Shaping a minibinder against an IS110-like transposase domain

The starting design is a helical minibinder of 90 residues, set against a transposase IS110-like N-terminal domain-containing protein from Actinomycetes. All structures and binding effects described here are computed, not measured.

Target sequence: MIYRGCLHVPRMIVGVNTHKDEHVAVVVDKLGVRIGQRNLPTTNTGYVGLEHWASSLGEIDAFGVEGTGSYGAGLARFLRSQGHKVIEVNRPDRSARRRLGKSDAL

Starting binder sequence: QDVSKILSDDDYEIARPLFSIRFQIRADEKGYSDRIPESKRNKLNEKLFEKLIKIVVKTVKNANDVIVELFRALDRYFEKDEFEKLIKEQ

Co-folded model of the target and the binder:
Amino acid sequence: MIYRGCLHVPRMIVGVNTHKDEHVAVVVDKLGVRIGQRNLPTTNTGYVGLEHWASSLGEIDAFGVEGTGSYGAGLARFLRSQGHKVIEVNRPDRSARRRLGKSDAL
Amino acid sequence: QDVSKILSDDDYEIARPLFSIRFQIRADEKGYSDRIPESKRNKLNEKLFEKLIKIVVKTVKNANDVIVELFRALDRYFEKDEFEKLIKEQ
């Protein structure tokens, strides 16, 4: 229940897929229900906007940032500078996704 | 049972990282991150996701339901010490 500043806010995690020109942030609660999603530029202004937007939705337990050694490096550095817990998220294996779709269950 | 027919590419891209974050948080809470090397944790994370996504896609119609059911199934592994069994299956 959120209103007028005297609240229990949801605890959530934020997953961030990173790309050259934009980051896609998805917020879910403890059950995995999507609270919100936003695309933000891969810029310092975009990082500030992402943090402010995500924080307005509830209490953030952690950010998971993809590609912290590449396109996600700037965002990860910024979020840590703001005191957030940042977990490095490995990039999904798209070949494994295709194998899952073609696998016969035993 | 083609996962790509049930999940769009965008939905799959969202489900996997969120699962990975939840896995790491649960592993940290249970102290497994200090006991198991990062490379092995990453392999277990991937294997568990592959196992659970196959089960979950048979019961849901969209990515929103998938993430909820994935989190529920993942939490069961940590609540019942199933994580130790998953390690042995490697």

The binder's helix 2 lies across the target's strands, meeting nonpolar residues such as I13, V26, V28, I87 and V89. Binder D11 and D28 form salt bridges with target R34 and K85, and helix 4 rests against the target loop around G32. Each design below is built on the best one so far, the baseline, and compared with it.

The first mutation is R22Y, in helix 2, where the binder's arginine hydrogen bonds to the backbone of target K30. Computed binding is essentially unaltered. The tyrosine only grazes target I13 and K30, and the salt bridge from binder D11 is lost, while binder L18 and I25 pick up packing. These changes may offset one another, and the baseline stays.

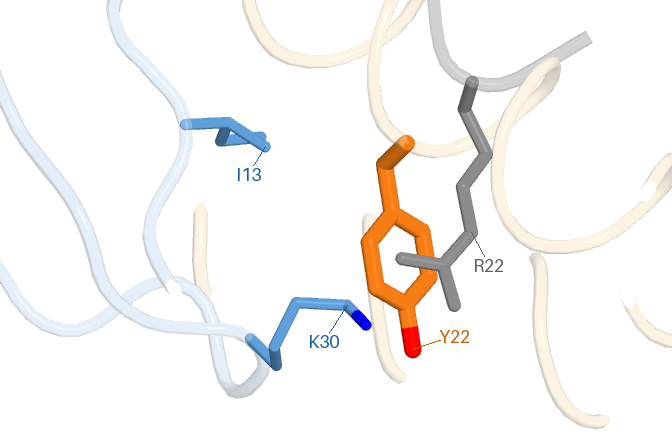
R22Y beside target I13 and K30, with the old side chain in gray, the new one in orange and target residues in blue. Only one of the repeated predictions is pictured each time, with dashes for its possible hydrogen bonds; some don't hold up in repeat predictions, and the text doesn't count them.

I21V removes one methyl group from a helix 2 residue that packs against target I13, G64 and V89. Under this mutation, the interface is predicted to become stronger. Valine keeps target I13 and meets I87, while binder I14 and L18 gain contacts with target G15 and V14, respectively. The smaller side chain probably lets the helix settle more snugly onto the strands. I21V joins the baseline.

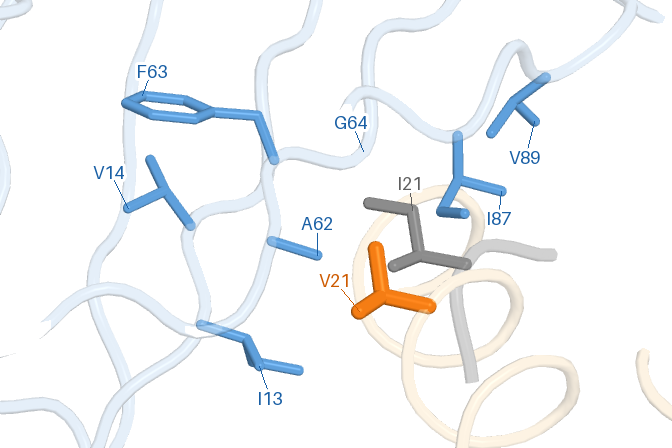
I21V with target I13, V14, A62, F63, G64, I87 and V89.

E46Y changes a helix 3 glutamate that just brushes target N90. In this variant, predicted recognition of the target about equals the baseline's. The ring lies against target R91 and P92, and binder E13 and R16 form salt bridges with target R91 and E66. However, binder R16 also comes near the like charge of target R91, which may cancel some benefit. The mutation is not kept.

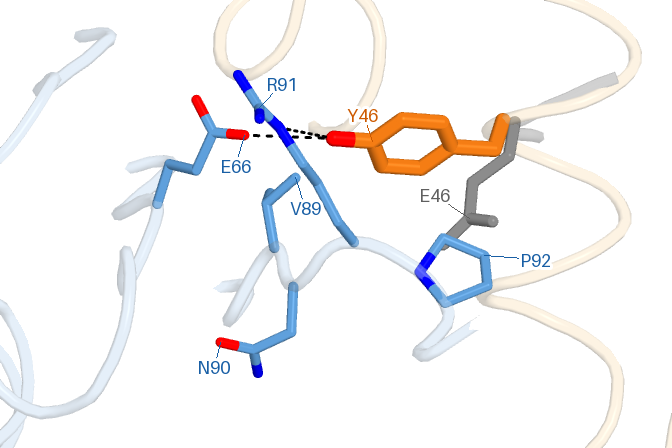
E46Y with target E66, V89, N90, R91 and P92, the old binder overlaid on the new pose.

E46A shortens that same glutamate near target N90 to a methyl group. With it in place, the binder is expected to be much the same partner. Alanine makes no lasting contact, and since large, small and charged residues all fare alike, position 46 seems to contribute little. Glutamate stays.

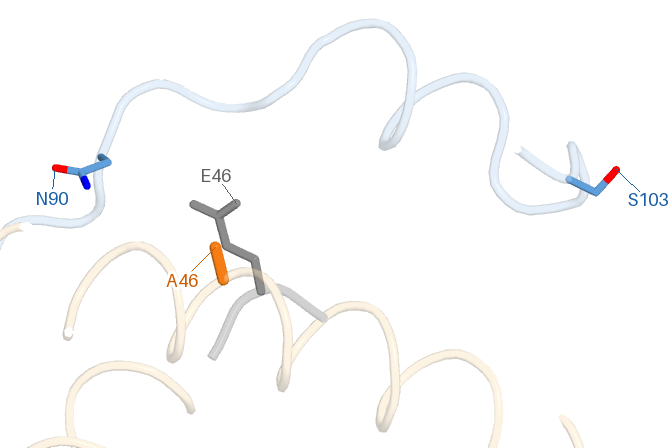
E46A with target N90 and S103.

Also in helix 3, K43Y replaces a lysine that leans on target L106. The calculation shows no real change in binding. Tyrosine finds no steady contact, suggesting that the lysine's contact was dispensable. The baseline is unchanged.

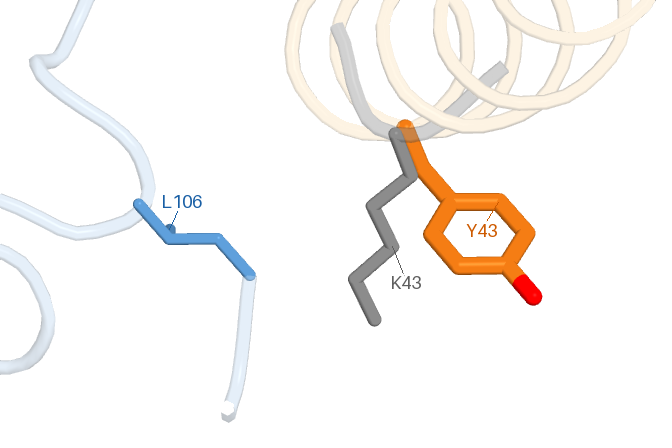
K43Y with target L106.

R22K swaps one positive residue for another at the hydrogen bond to the target's K30 backbone. The modelled interface becomes neither stronger nor weaker. Lysine, also a long hydrogen bond donor, preserves the bond, and binder R16 gains a salt bridge with target E66. Since tyrosine was tolerated without the bond, this position appears permissive. Arginine is retained.

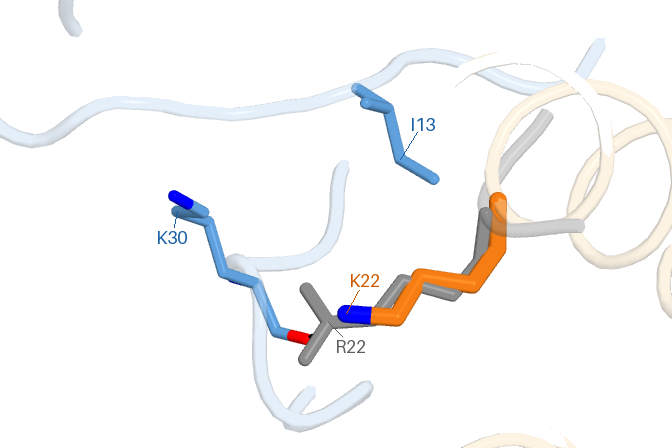
R22K with target I13 and K30.

V21Y puts an aromatic ring where the binder's valine sits against target I13 and I87. Predicted recognition is poorer than the baseline's. Tyrosine keeps target I13 but reaches toward D61 and A62. The binder loses its D28 salt bridge, the hydrogen bond from E13 to target N17, and the packing of L18 on target V14. The ring is probably too bulky for the helix to seat well, and valine stays.

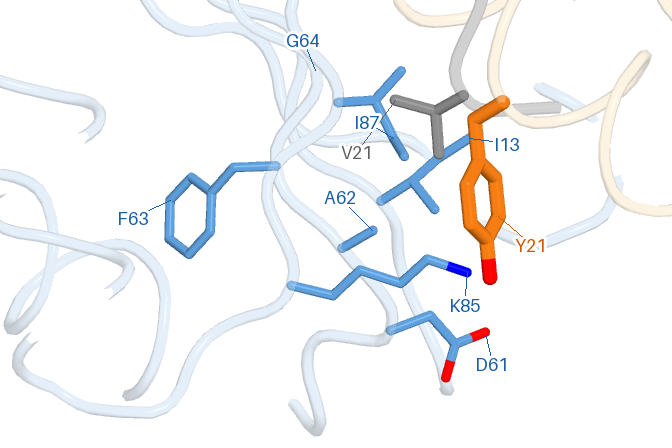
V21Y with target I13, D61, A62, F63, G64, K85 and I87.

P17W replaces the helix 2 proline that lies over target G15 and G64. The target is expected to find this binder a looser partner. Tryptophan contacts target V16, N17, E66 and V89, but the pose shifts, separating binder E13 from target N17 and binder I14 from target G15. Glycines leave room on a strand's surface, though apparently too little for so large a ring. The mutation is dropped.

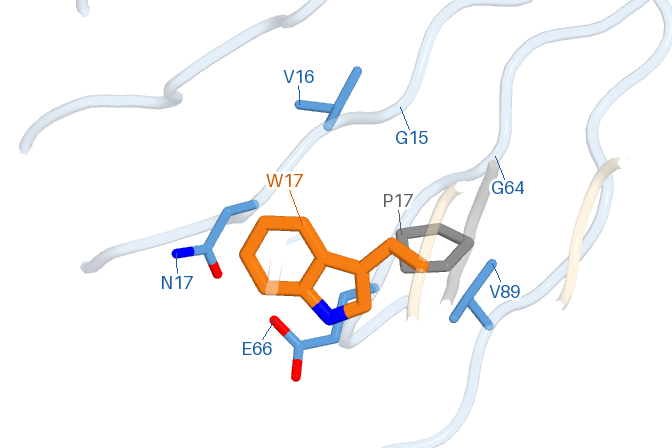
P17W with target G15, V16, N17, G64, E66 and V89.

E13N+I14M+P17I changes three helix 2 residues. Binder E13 hydrogen bonds to target N17 but sits near the like charge of E66, binder I14 touches target G15, V16, N17 and V26, and binder P17 covers the two glycines. Computed binding is tighter, and all three enter the baseline.

Asparagine hydrogen bonds to both target N17 and E66, and methionine keeps its predecessor's partners. Isoleucine still covers the glycines while adding target N17, E66 and V89. Binder R16 also gains a salt bridge to target E66 and a hydrogen bond to the N90 backbone. Relief of charge repulsion and better filling of the surface are both plausible causes, but no single mutation can take the credit.

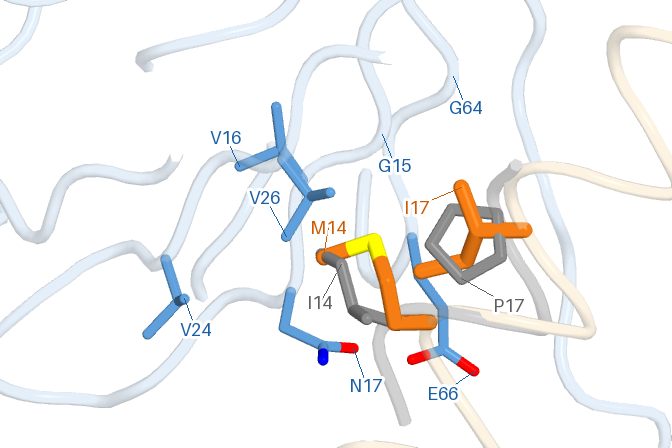
P17I and I14M with target G15, V16, N17, V24, V26, G64 and E66.

R16M removes the helix 2 arginine that pairs with target E66 and bonds to the N90 backbone. The predicted interface is about as strong as before. Methionine rests on target P92, and binder N13 loses both its hydrogen bonds. Either these polar links are worth little, as is common where water competes for them, or the new packing compensates. The baseline keeps arginine.

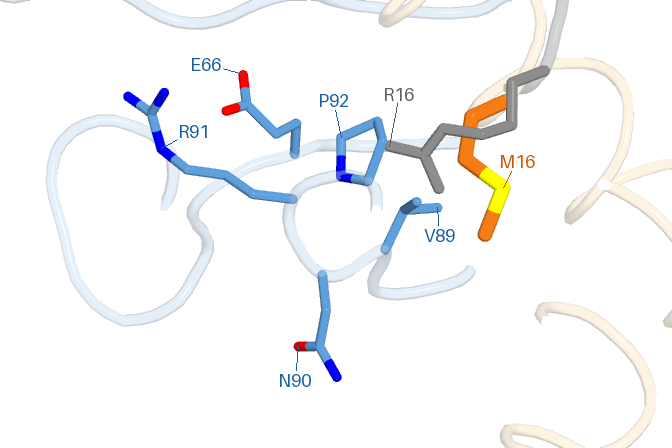
R16M with target E66, V89, N90, R91 and P92.

Q1T+M14Y+V68M alters the binder's first residue, which has no steady contact, the methionine on target G15, V16, N17 and V26, and a helix 4 valine on target G32 and V33. Modelled recognition matches the baseline's. Threonine stays out of contact, tyrosine lies on target N17, V24 and V26, and the new methionine only skims the loop from target L31 to V33. These sites seem adaptable, although opposing effects could be hidden. The set is not adopted.

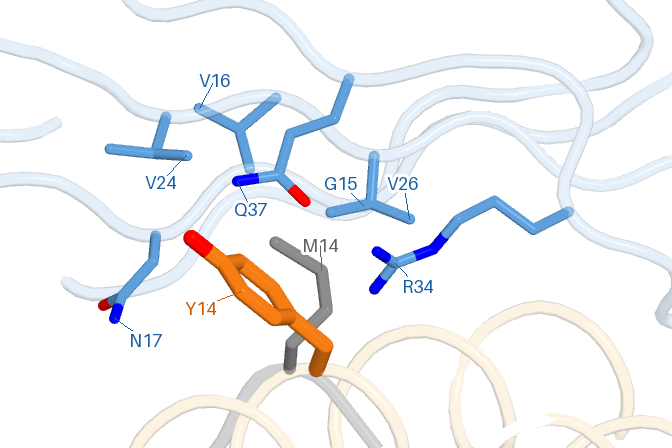
M14Y with target G15, V16, N17, V24, V26, R34 and Q37.

Y12N+M14A+V68Q replaces that same methionine and valine, plus a helix 2 tyrosine with no steady contact. The binder is expected to remain an equivalent partner. Asparagine makes no lasting contact, alanine scarcely reaches target N17 and V26, and glutamine keeps the valine's partners. Binder L18 now touches target V26, perhaps making up for the lost methionine. The baseline stands.

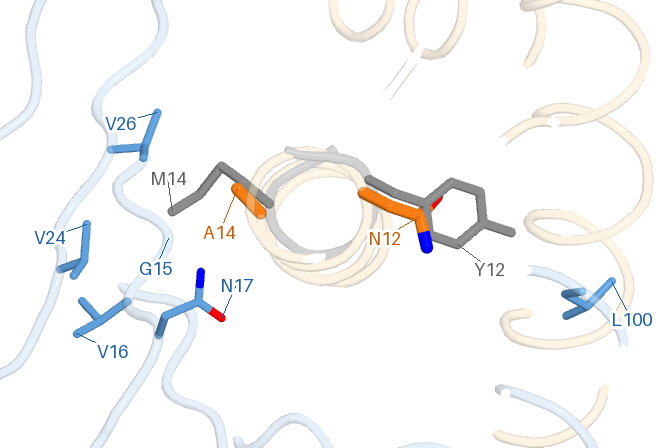
M14A and Y12N with target G15, V16, N17, V24, V26 and L100.

I67T puts a smaller, polar residue in helix 4, where isoleucine touches target G32. Computed binding is about the same. Threonine, also branched near the backbone, keeps the contact, so a large nonpolar side chain seems unnecessary here. Isoleucine remains.

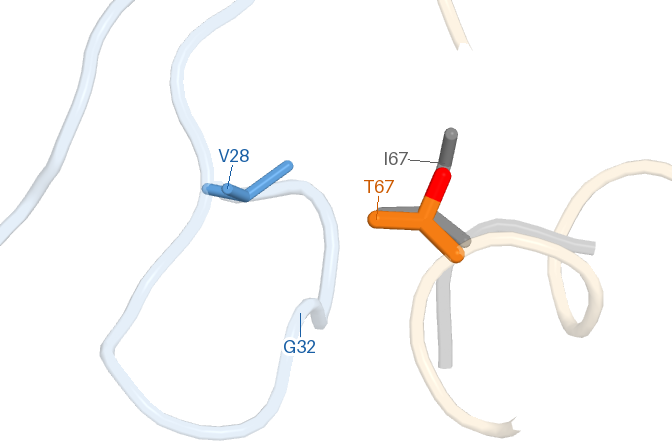
I67T with target V28 and G32.

L18W enlarges the helix 2 leucine nestled against target I13, G15 and V28. Under this mutation, the interface is predicted to weaken. Tryptophan packs against target I13, V26 and V28 and hydrogen bonds to the V26 backbone, but leaves G15. The contacts alone do not explain the decline, though the rigid ring may fit less well than leucine, which stays.

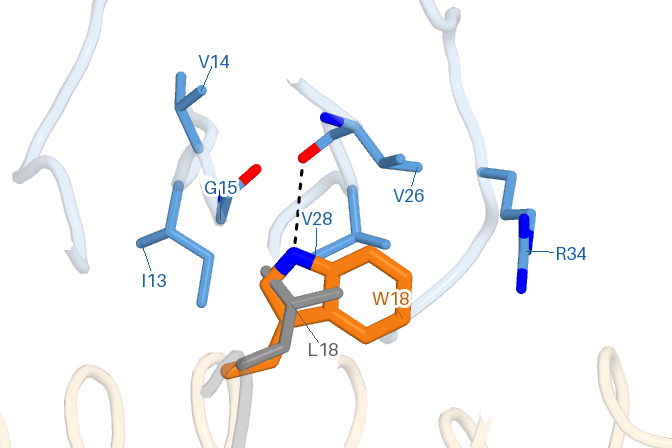
L18W with target I13, V14, G15, V26, V28 and R34.

S20F replaces a small polar residue in helix 2 that touches target V89. Predicted recognition improves over the baseline. Phenylalanine has the same lone partner, so the gain probably comes from covering that nonpolar valine more fully than serine can. S20F is carried forward.

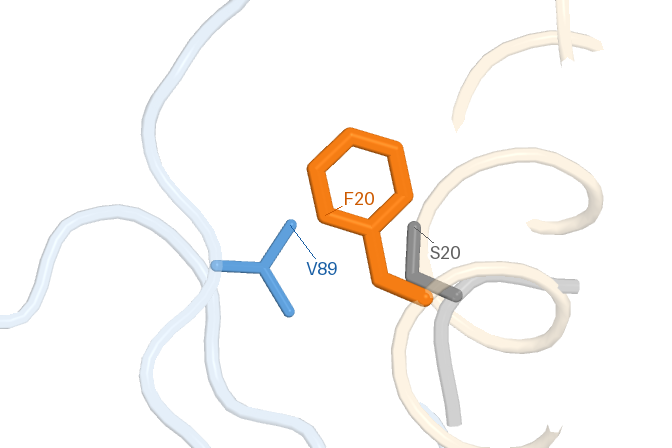
S20F with target V89.

D28E+E38K+N64D lengthens the binder aspartate paired with target K85 and changes the charge at two sites without steady contacts, in helices 3 and 4. The target is expected to hold this partner about equally well. Glutamate preserves the salt bridge and the other two residues remain out of contact, which likely explains the small effect. None is kept.

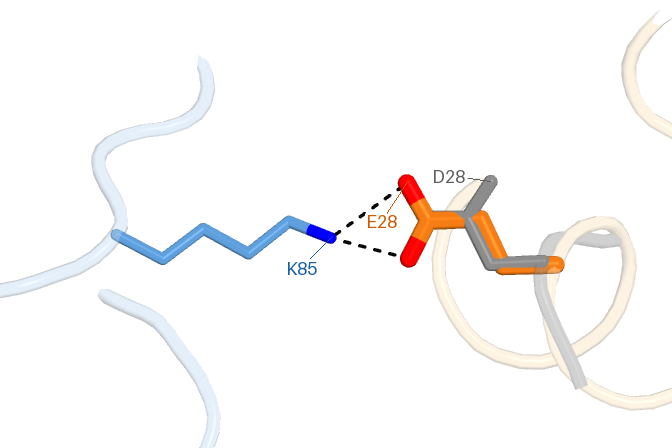
D28E with target K85.

L18D+F20M+F71W changes the binder leucine on target I13, G15 and V28, the phenylalanine on target V89, and a helix 4 phenylalanine on target I13, V28 and G32. Computed binding is far weaker, and the baseline stands. Aspartate retains only target V28, methionine hardly reaches V89, and tryptophan adds K30 and L31 to the old contacts. Placing a charge against a nonpolar patch is a likely cause, but the three effects cannot be separated.

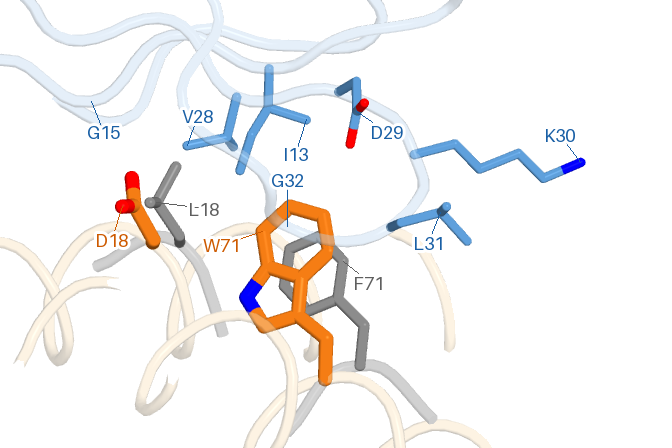
F71W and L18D with target I13, G15, V28, D29, K30, L31 and G32.

The best design overall carries E13N+I14M+P17I+F20 from the mutations above along with V21, making five changes in all, every one in helix 2. It is predicted to bind far better than the start, with a confidently modelled interface.

Final binder sequence: QDVSKILSDDDYNMARILFFVRFQIRADEKGYSDRIPESKRNKLNEKLFEKLIKIVVKTVKNANDVIVELFRALDRYFEKDEFEKLIKEQ

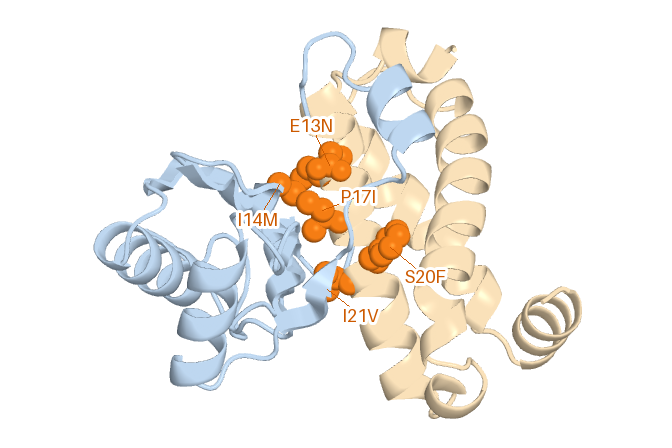
The final complex, with the target in pale blue, the binder in pale orange and side chains that differ from the start as orange spheres.

The predictions favor a helix that fits closely onto the target's nonpolar strands, with binder positions 17, 18, 20 and 21 at the heart of the interface. They prefer a compact valine at 21 against target I13 and I87, leucine at 18 against target I13, G15 and V28, and phenylalanine at 20 over target V89. Isoleucine at 17 over the target's glycines and a neutral asparagine at 13 near target E66 are supported as a group with methionine at 14. Binder F71 extends the nonpolar contact, though it was never changed alone.

Around this center, the best design keeps acidic residues at binder 11 and 28 facing target R34 and K85, while binder positions 14, 16, 22, 43, 46, 67 and 68 appear tolerant. The models argue against bulky aromatic rings at binder 17, 18 and 21, even when they make new contacts, and more tentatively against a charge at 18.